User: The target is a polymerase nucleotidyl transferase domain-containing protein from the DPANN group.

Target sequence: MGWREDLDRFRGLVEKEYSPEKIILFGSRARGDEFTDSDVDLLIVSEKFENMSFRERMIKMQFLWEGDELLEALCYTPDEFEKKKRQFGIVKKGVEEGIAI

Starting antibody Fv: VH: EVQLVESGGGLVQPGGSLRLSCEASEISLYNNYMNWVRQAPGKGLEWVSIILPFGATYYADSVKGRFTISRDNSKNTMYLQMNSLRAEDTAVYYCARMRGPRGFDFWGQGTLVTVSS VL: QSVLTQPPSVSAAPGQKVTISCSGSSSIKGLLILSWYQQLPGTAPKLLIYDNSKRPSGIPDRFSGSKSGTSATLGITGLQTGDEADYYCGTMDLASLQYVFGGGTKLTVL

Folding the sequences together gives this model.
């Protein structure tokens, strides 16, 4: 209901701060079969993640998220993303089933 | 309505310990960015600590190593364990919810901590 | 030097307009998103303005916020005696993951 507006605001903040090459919405909210309390699942690709741990990246995205839902932001550098999208797992599935936003 | 109720304040000697509690209703602590903010008598607001969804914690430099924020999701209660207390820690301690870039949209009533010999 | 600097006090008569400034130091890194808080005497603070200029539900439109660079302004028009309070600006420092308040401004209504 309000989560799309929250996502639009979040995307604007991420674009300004991290200049992402790619943001992909995946999971139930990309498929359209979400429950009200379903997580918001994102893949975010930016060179600006280079000197951050995976956990630090997620925490910084959580500070930008103002929605009531839990944000699950998987953040990669372009090099990490290229490697991960070739492996079985959540990144490959997210690229195949997700929506670029 | 969202309510945050602090307890556990009191008088303690320097070097002592106290544990503050904040019981939340109408929100789940798991999904919220919960904070402690303090205010010394006659002074301004000072942020103390945050616990994030998934459990990451951060502290003001003035309390690092002495204070520990934690939560018990089954009791919907947040805690602040305060050790090695100093006179400078004398303040009203508020529990507050942060919601992304909005800052603190819900506050408790505060609980007074007095550190004095 | 405080990260966020506010004047210690301002005053105006009922019905007048007042502004309260909040100036960030150049050491603030990342996106500056300011909130304003009102603290009436003897009470907990209350969120007044968020995301630089947005009002939460229940805050009258005579309260306004704006931001330019690292400086922000809270404006209050149609000043009432009930507006006599301390006002704080605050922001999340995304580099350190710490929240910072300004020193506060005491508003006296006549």
């Amino acid at each position: 209901m309000g989560w799309r507006e929250d996502l639009d605001r979040f995307r604007g903040l991420v674009e300004k701060e991290y200049s992402p090459e790619k943001i992909i919405l995946f999971g139930s909210r990309a498929r359209g079969d979400e429950f009200t309390d379903s997580d918001v699942d994102l893949l975010i690709v930016s060179e600006k993640f280079e000197n951050m741990s995976f956990r630090e990246r997620m925490i910084k995205m959580q500070f930008l998220w103002e929605g009531d839902e839990l944000l699950e932001a998987l953040c990669y550098t372009p090099d990490e993303f290229e490697k991960k999208k070739r492996q079985f797992g959540i990144v490959k599935k997210g690229v195949e089933e997700g929506i670029a936003i | 309505e969202v309510q945050l109720v602090e307890s556990g304040g009191g008088l303690v000697q320097p070097g002592g310990s106290l544990r503050l509690s904040c019981e939340a209703s109408e929100i789940s602590l798991y999904n919220n960015y919960m904070n402690w903010v303090r205010q010394a008598p006659g002074k301004g607001l000072e942020w103390v600590s945050i616990i994030l969804p998934f459990g990451a914690t951060y502290y003001a430099d003035s309390v690092k190593g002495r204070f520990t924020i934690s939560r018990d999701n089954s009791k919907n209660t947040m805690y602040l364990q305060m050790n090695s207390l100093r006179a400078e820690d004398t303040a009203v301690y508020y529990c507050a919810r942060m919601r992304g870039p909005r800052g603190f949209d819900f506050w408790g009533q505060g609980t007074l901590v007095t550190v004095s010999s | 030097q405080s990260v966020l600097t506010q004047p210690p006090s301002v005053s105006a008569a009922p019905g007048q307009k007042v502004t309260i400034s909040c100036s960030g130091s150049s050491s603030i890194k990342g996106l500056l998103i300011l909130s304003w808080y009102q603290q009436l005497p003897g009470t907990a603070p209350k969120l007044l303005i968020y995301d630089n200029s947005k009002r939460p539900s229940g805050i009258p439109d005579r309260f306004s916020g704006s931001k330019s660079g690292t400086s922000a302004t809270l404006g209050i028009t149609g000043l009432q005696t009930g507006d006599e309070a301390d006002y704080y600006c605050g922001t999340m420092d995304l580099a350190s993951l710490q929240y910072v308040f300004g020193g506060g401004t005491k508003l006296t209504v006549l």

Reply: Every structure and outcome here comes from computational prediction, not from an assay.

User: Numbering each chain sequentially, with H: and L: for the antibody and no prefix for the target, is binding impaired by H:N31F, H:Y33L, H:R99K and H:G100L?

Reply: Yes, predicted binding is greatly impaired. Originally, H:Asn31 touches Leu70, H:Tyr33 hydrogen-bonds to the Gln62 backbone, H:Arg99 forms a salt bridge with Asp68, and H:Gly100 grazes Phe63 and Trp65. The variant cannot be placed reliably, so there are no new contacts to interpret. The starting design remains the running best.

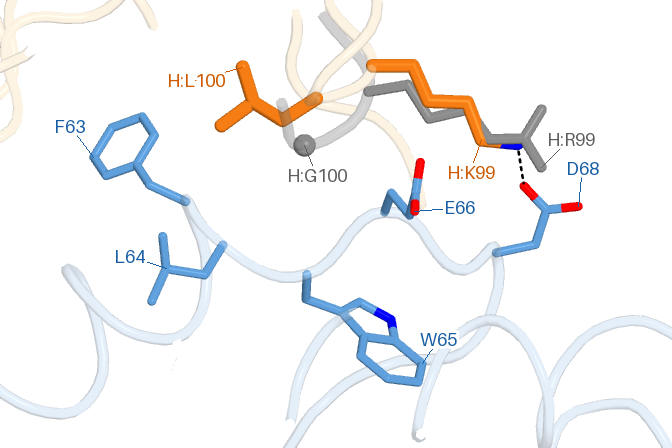
H:R99K and H:G100L near Phe63, Glu66 and Asp68, with old side chains gray, new ones orange and target residues blue. Here and below, any dashes link polar atoms that lie close in one sampled model; the description keeps to bonds found in a majority of the models.

User: Consider H:Y33K, H:L52V and H:P101I. Do they raise, lower or preserve binding?

Reply: They raise predicted binding greatly, giving a new running best. H:Lys33 keeps the Gln62 backbone bond and adds one to the Trp65 backbone, plausibly because its amine suits exposed carbonyls. Position H:52 shifts from Ile59 to Phe63. H:Ile101 trades proline's Leu64 and Glu66 contacts for Leu13 and a backbone bond with Phe63. No substitution can be credited alone.

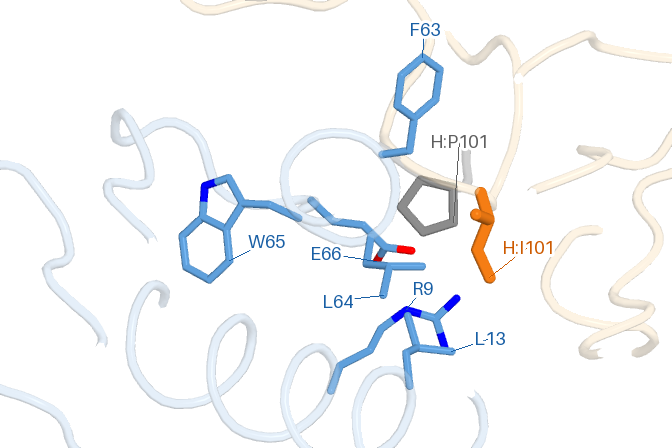
H:P101I with Leu13, Phe63, Leu64 and Glu66.

User: What's H:N31K likely to do to binding?

Reply: Likely enhance it, so it joins the running best. This CDR-H1 residue still rests against Leu70 but loses its hydrogen bond to the Asp68 backbone. The contacts don't explain the gain, though a positive charge near acidic Asp68 may help.

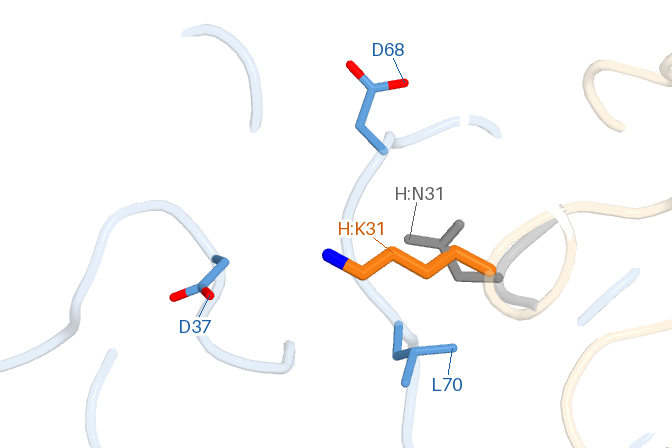
H:N31K with Asp37, Asp68 and Leu70.

User: What's the effect of H:F54R, H:G100S and H:R102L?

Reply: Negative, and strongly so in the prediction; they are dropped. H:Arg54 gains salt bridges with Asp39 and Glu72, and H:Ser100 bonds to Glu66 through its backbone. However, H:Leu102 trades the Glu66 salt bridge for contact with Phe63, and positions H:30, H:31 and H:54 all leave Leu70. The new charge pairs may not repay uncovering that leucine.

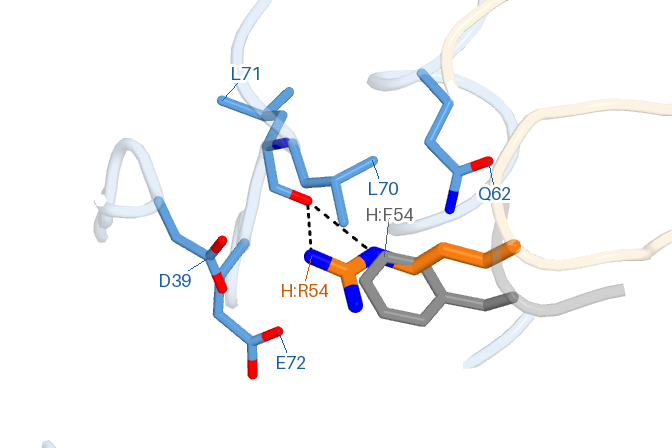
H:F54R with Asp39, Leu70 and Glu72.

User: Evaluate H:Y30R, H:R99K, H:R102S and L:L97S: better binder, worse binder or equivalent?

Reply: A worse binder, as modelled, so the running best stands. H:Arg30 only skims Leu70, where tyrosine made firm contact. H:Lys99 loses the Asp68 salt bridge, and H:Ser102 replaces the Glu66 salt bridge with a hydrogen bond. L:Ser97 hydrogen-bonds to Lys60, while H:Ile101 leaves Leu13. Lost packing and lost charge pairing could both contribute.

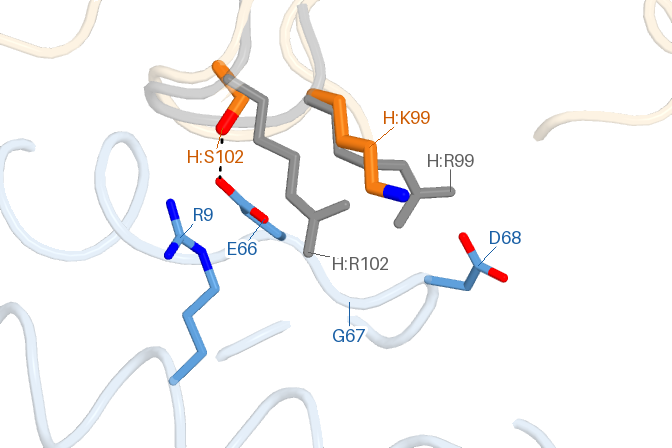
H:R102S and H:R99K with Arg9, Glu66 and Asp68.

User: Is binding impaired by L:A95S?

Reply: No, predicted binding is preserved, though the substitution isn't kept. The alanine's backbone in CDR-L3 hydrogen-bonds to Lys60, whereas serine hardly reaches it, suggesting that this bond is dispensable.

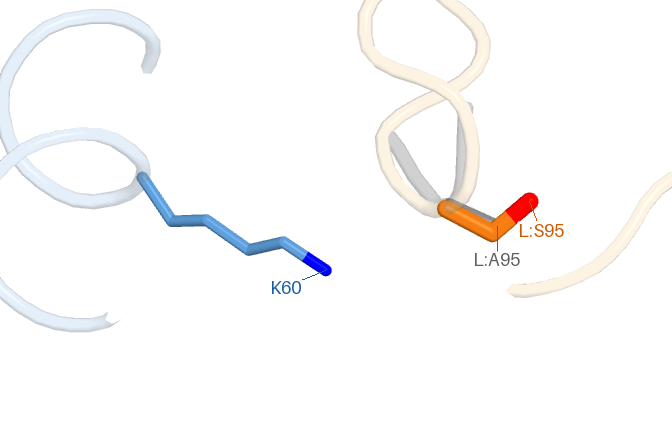
L:A95S beside Lys60.

User: Consider H:P53A, H:F54Y and L:I33D. Do they raise, lower or preserve binding?

Reply: They lower predicted binding sharply and are discarded. H:Ala53 loses most of proline's contact with Leu70, and H:Tyr54 leaves Leu70 and Glu72 for Met58 and the Leu71 backbone. H:Lys31 also loses Leu70. L:Asp33, replacing an isoleucine that grazes Leu13, gains a salt bridge with Arg9. Again, polar gains seem not to offset lost hydrophobic packing.

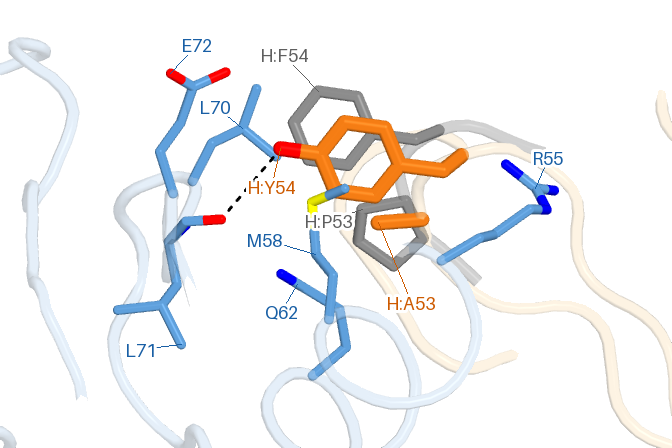
H:F54Y and H:P53A with Met58, Gln62, Leu70 and Leu71.

User: What's L:L31N likely to do to binding?

Reply: Likely nothing, so leucine stays. It lies against Lys16 and Glu17, with a backbone hydrogen bond to the latter, while asparagine only brushes Glu17. This CDR-L1 contact with the target helix appears to contribute little.

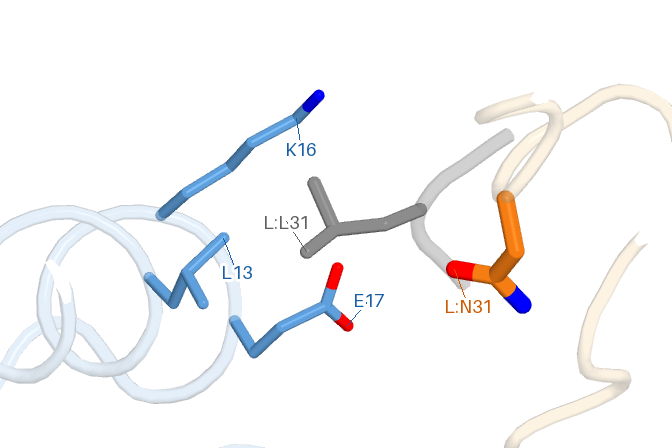
L:L31N with Leu13, Lys16 and Glu17.

User: What's the effect of H:I101W?

Reply: Neutral, by prediction, and it isn't adopted. Tryptophan keeps Leu13 and adds Glu17 and Leu64, but the backbone bond with Phe63 goes, as does H:Arg99's packing against Glu66. This CDR-H3 position seems to have room for a large ring, with gains and losses balancing.

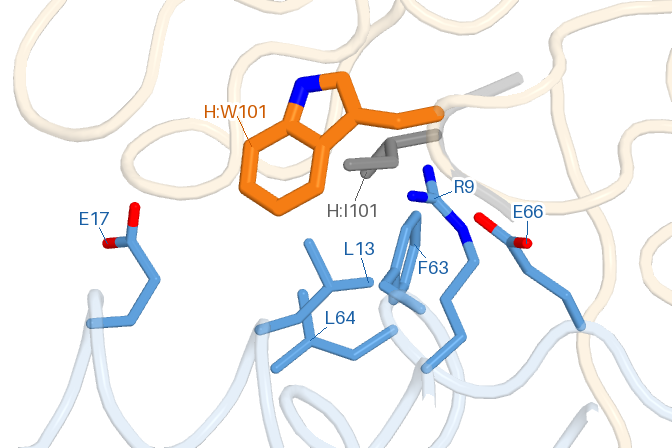
H:I101W with Leu13, Glu17, Phe63 and Leu64.

User: Evaluate H:I50Y, H:P53I and H:R97K: better binder, worse binder or equivalent?

Reply: A far worse binder is predicted, leaving the running best unchanged. H:Tyr50 still meets Phe63, H:Ile53 keeps Leu70 and adds Gln62, and H:Lys97 loses a marginal Asp68 contact. Elsewhere, H:Tyr30 and H:Phe54 lose Leu70, and H:Ile101 loses Leu13. The bulkier CDR-H2 residues may displace their neighbours, but this step isolates no cause.

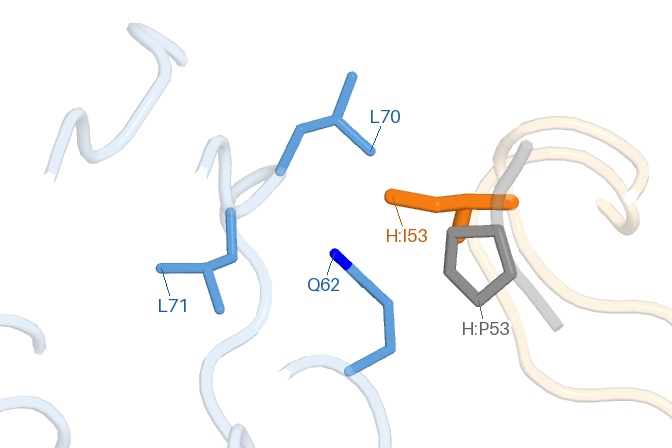
H:P53I with Gln62, Leu70 and Leu71.

User: Is binding impaired by H:K33Q, H:P53G, H:A56L and L:L31N?

Reply: Yes, modelled binding is impaired, so none is kept. H:Gln33 retains both backbone bonds but loses lysine's packing against Gln62 and Phe63. H:Gly53 scarcely reaches Leu70, and H:Lys31 leaves it. H:Leu56 adds Arg55 and Met58 to its Ile59 contact, while L:Asn31 keeps only Lys16. Since L:L31N is neutral alone, the heavy-chain substitutions are the likelier cause.

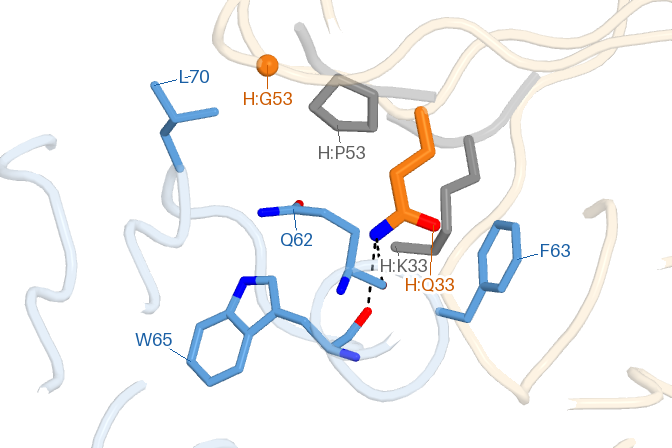
H:K33Q and H:P53G with Gln62, Phe63, Trp65 and Leu70.

User: Consider H:V52L, H:R99K, H:I101P and L:L31G. Do they raise, lower or preserve binding?

Reply: They preserve predicted binding, and the running best stays. H:Leu52 keeps Phe63, and H:Lys99 reproduces arginine's contacts with Glu66 and Asp68. H:Pro101, lacking an amide hydrogen, loses the Phe63 backbone bond but nestles against Leu13, Leu64 and Glu66. L:Gly31 gives up nearly all contact, again suggesting that leucine matters little there.

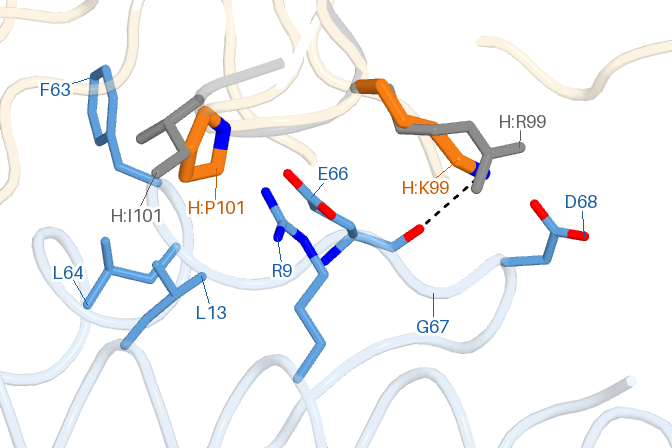
H:I101P and H:R99K with Leu13, Leu64, Glu66 and Asp68.

User: What's L:L97S likely to do by itself?

Reply: Likely nothing, so this step isn't carried forward. Serine still touches Phe63 and replaces leucine's packing against Lys60 with a hydrogen bond. L:Leu94 shifts from Leu64 to Phe63 as H:Met98 leaves Phe63, apparently an even exchange.

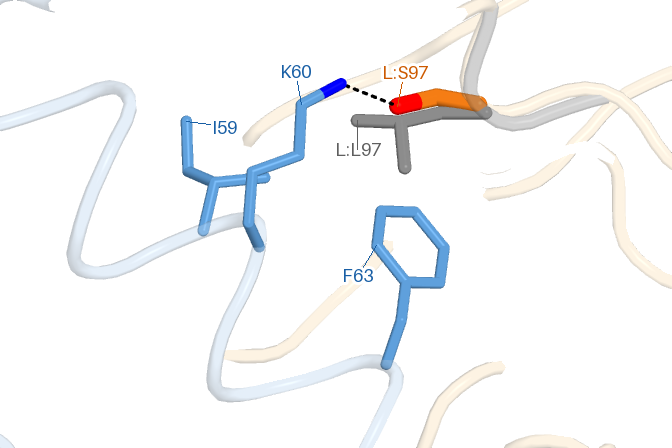
L:L97S with Ile59, Lys60 and Phe63.

User: What's the effect of H:I101M?

Reply: Neutral, as computed, so isoleucine stays. Methionine swaps Leu13 for Leu64, and its backbone bonds to Glu66 instead of Phe63. Different nonpolar side chains seem to find comparable footholds here.

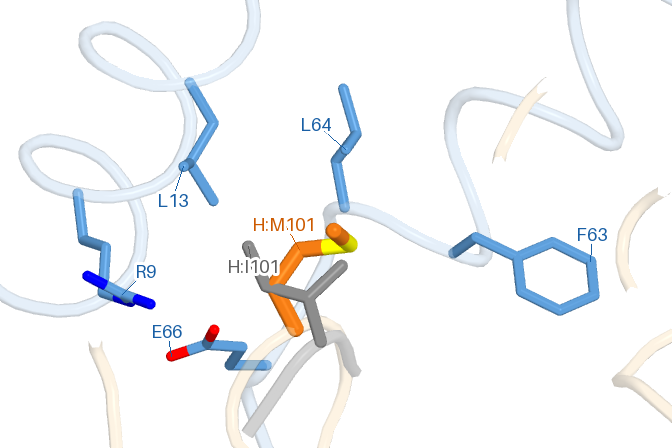
H:I101M with Leu13, Phe63, Leu64 and Glu66.

User: Evaluate H:R99K, H:I101P, H:R102S and L:L97S: better binder, worse binder or equivalent?

Reply: A better binder, by prediction, and the new running best. H:Ser102 gives up the Glu66 salt bridge but hydrogen-bonds to both Glu66 and Arg9, plausibly relieving repulsion between the old arginine and Arg9. H:Pro101 loses the Phe63 backbone bond but adds Leu64 and Glu66 to Leu13. H:Lys99 loses the Asp68 salt bridge while still touching Glu66, and L:Ser97 bonds to Lys60.

Three of these substitutions also appear in the unfavorable step containing H:Y30R, so keeping H:Tyr30, adding H:Pro101, or both may make the difference.

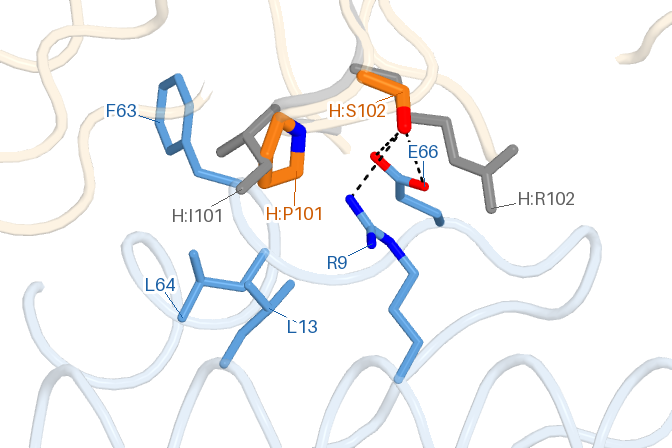
H:I101P and H:R102S with Arg9, Leu13, Leu64 and Glu66.

User: Which design is best overall?

Reply: That one, which is predicted to bind far better than the start. It carries H:N31K, H:Y33K, H:L52V, H:R99K, H:R102S and L:L97S, with the original H:Pro101 restored.

Final sequence: VH: EVQLVESGGGLVQPGGSLRLSCEASEISLYKNKMNWVRQAPGKGLEWVSIIVPFGATYYADSVKGRFTISRDNSKNTMYLQMNSLRAEDTAVYYCARMKGPSGFDFWGQGTLVTVSS VL: QSVLTQPPSVSAAPGQKVTISCSGSSSIKGLLILSWYQQLPGTAPKLLIYDNSKRPSGIPDRFSGSKSGTSATLGITGLQTGDEADYYCGTMDLASSQYVFGGGTKLTVL

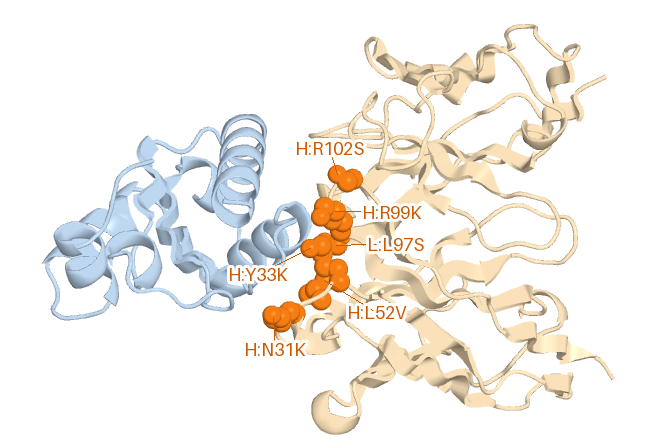
The final complex, with the target pale blue, the binder pale orange and side chains that differ from the start as orange spheres.

User: What does this target want from a binder?

Reply: The predictions favor nonpolar cover for Phe63 and Leu70. H:Ile50, H:Val52, H:Tyr58, L:Met92 and L:Leu94 surround Phe63, while H:Pro53, H:Phe54 and H:Lys31 meet Leu70. Lysine at H:31 is the only gain shown by a lone substitution.

Within combinations, they favor lysine at H:33, which both packs and bonds to the Gln62 and Trp65 backbones, and a small polar serine at H:102 between Arg9 and Glu66, alongside H:Pro101. Position H:101 otherwise accepts varied nonpolar side chains, and L:31, L:95 and L:97 tolerate the small polar replacements tried.

They disfavor loosening the cover over Leu70, even in exchange for new salt bridges. Every step altering H:Pro53 or H:Phe54 fares worse, although each includes other substitutions, so keeping that pair is the safer choice.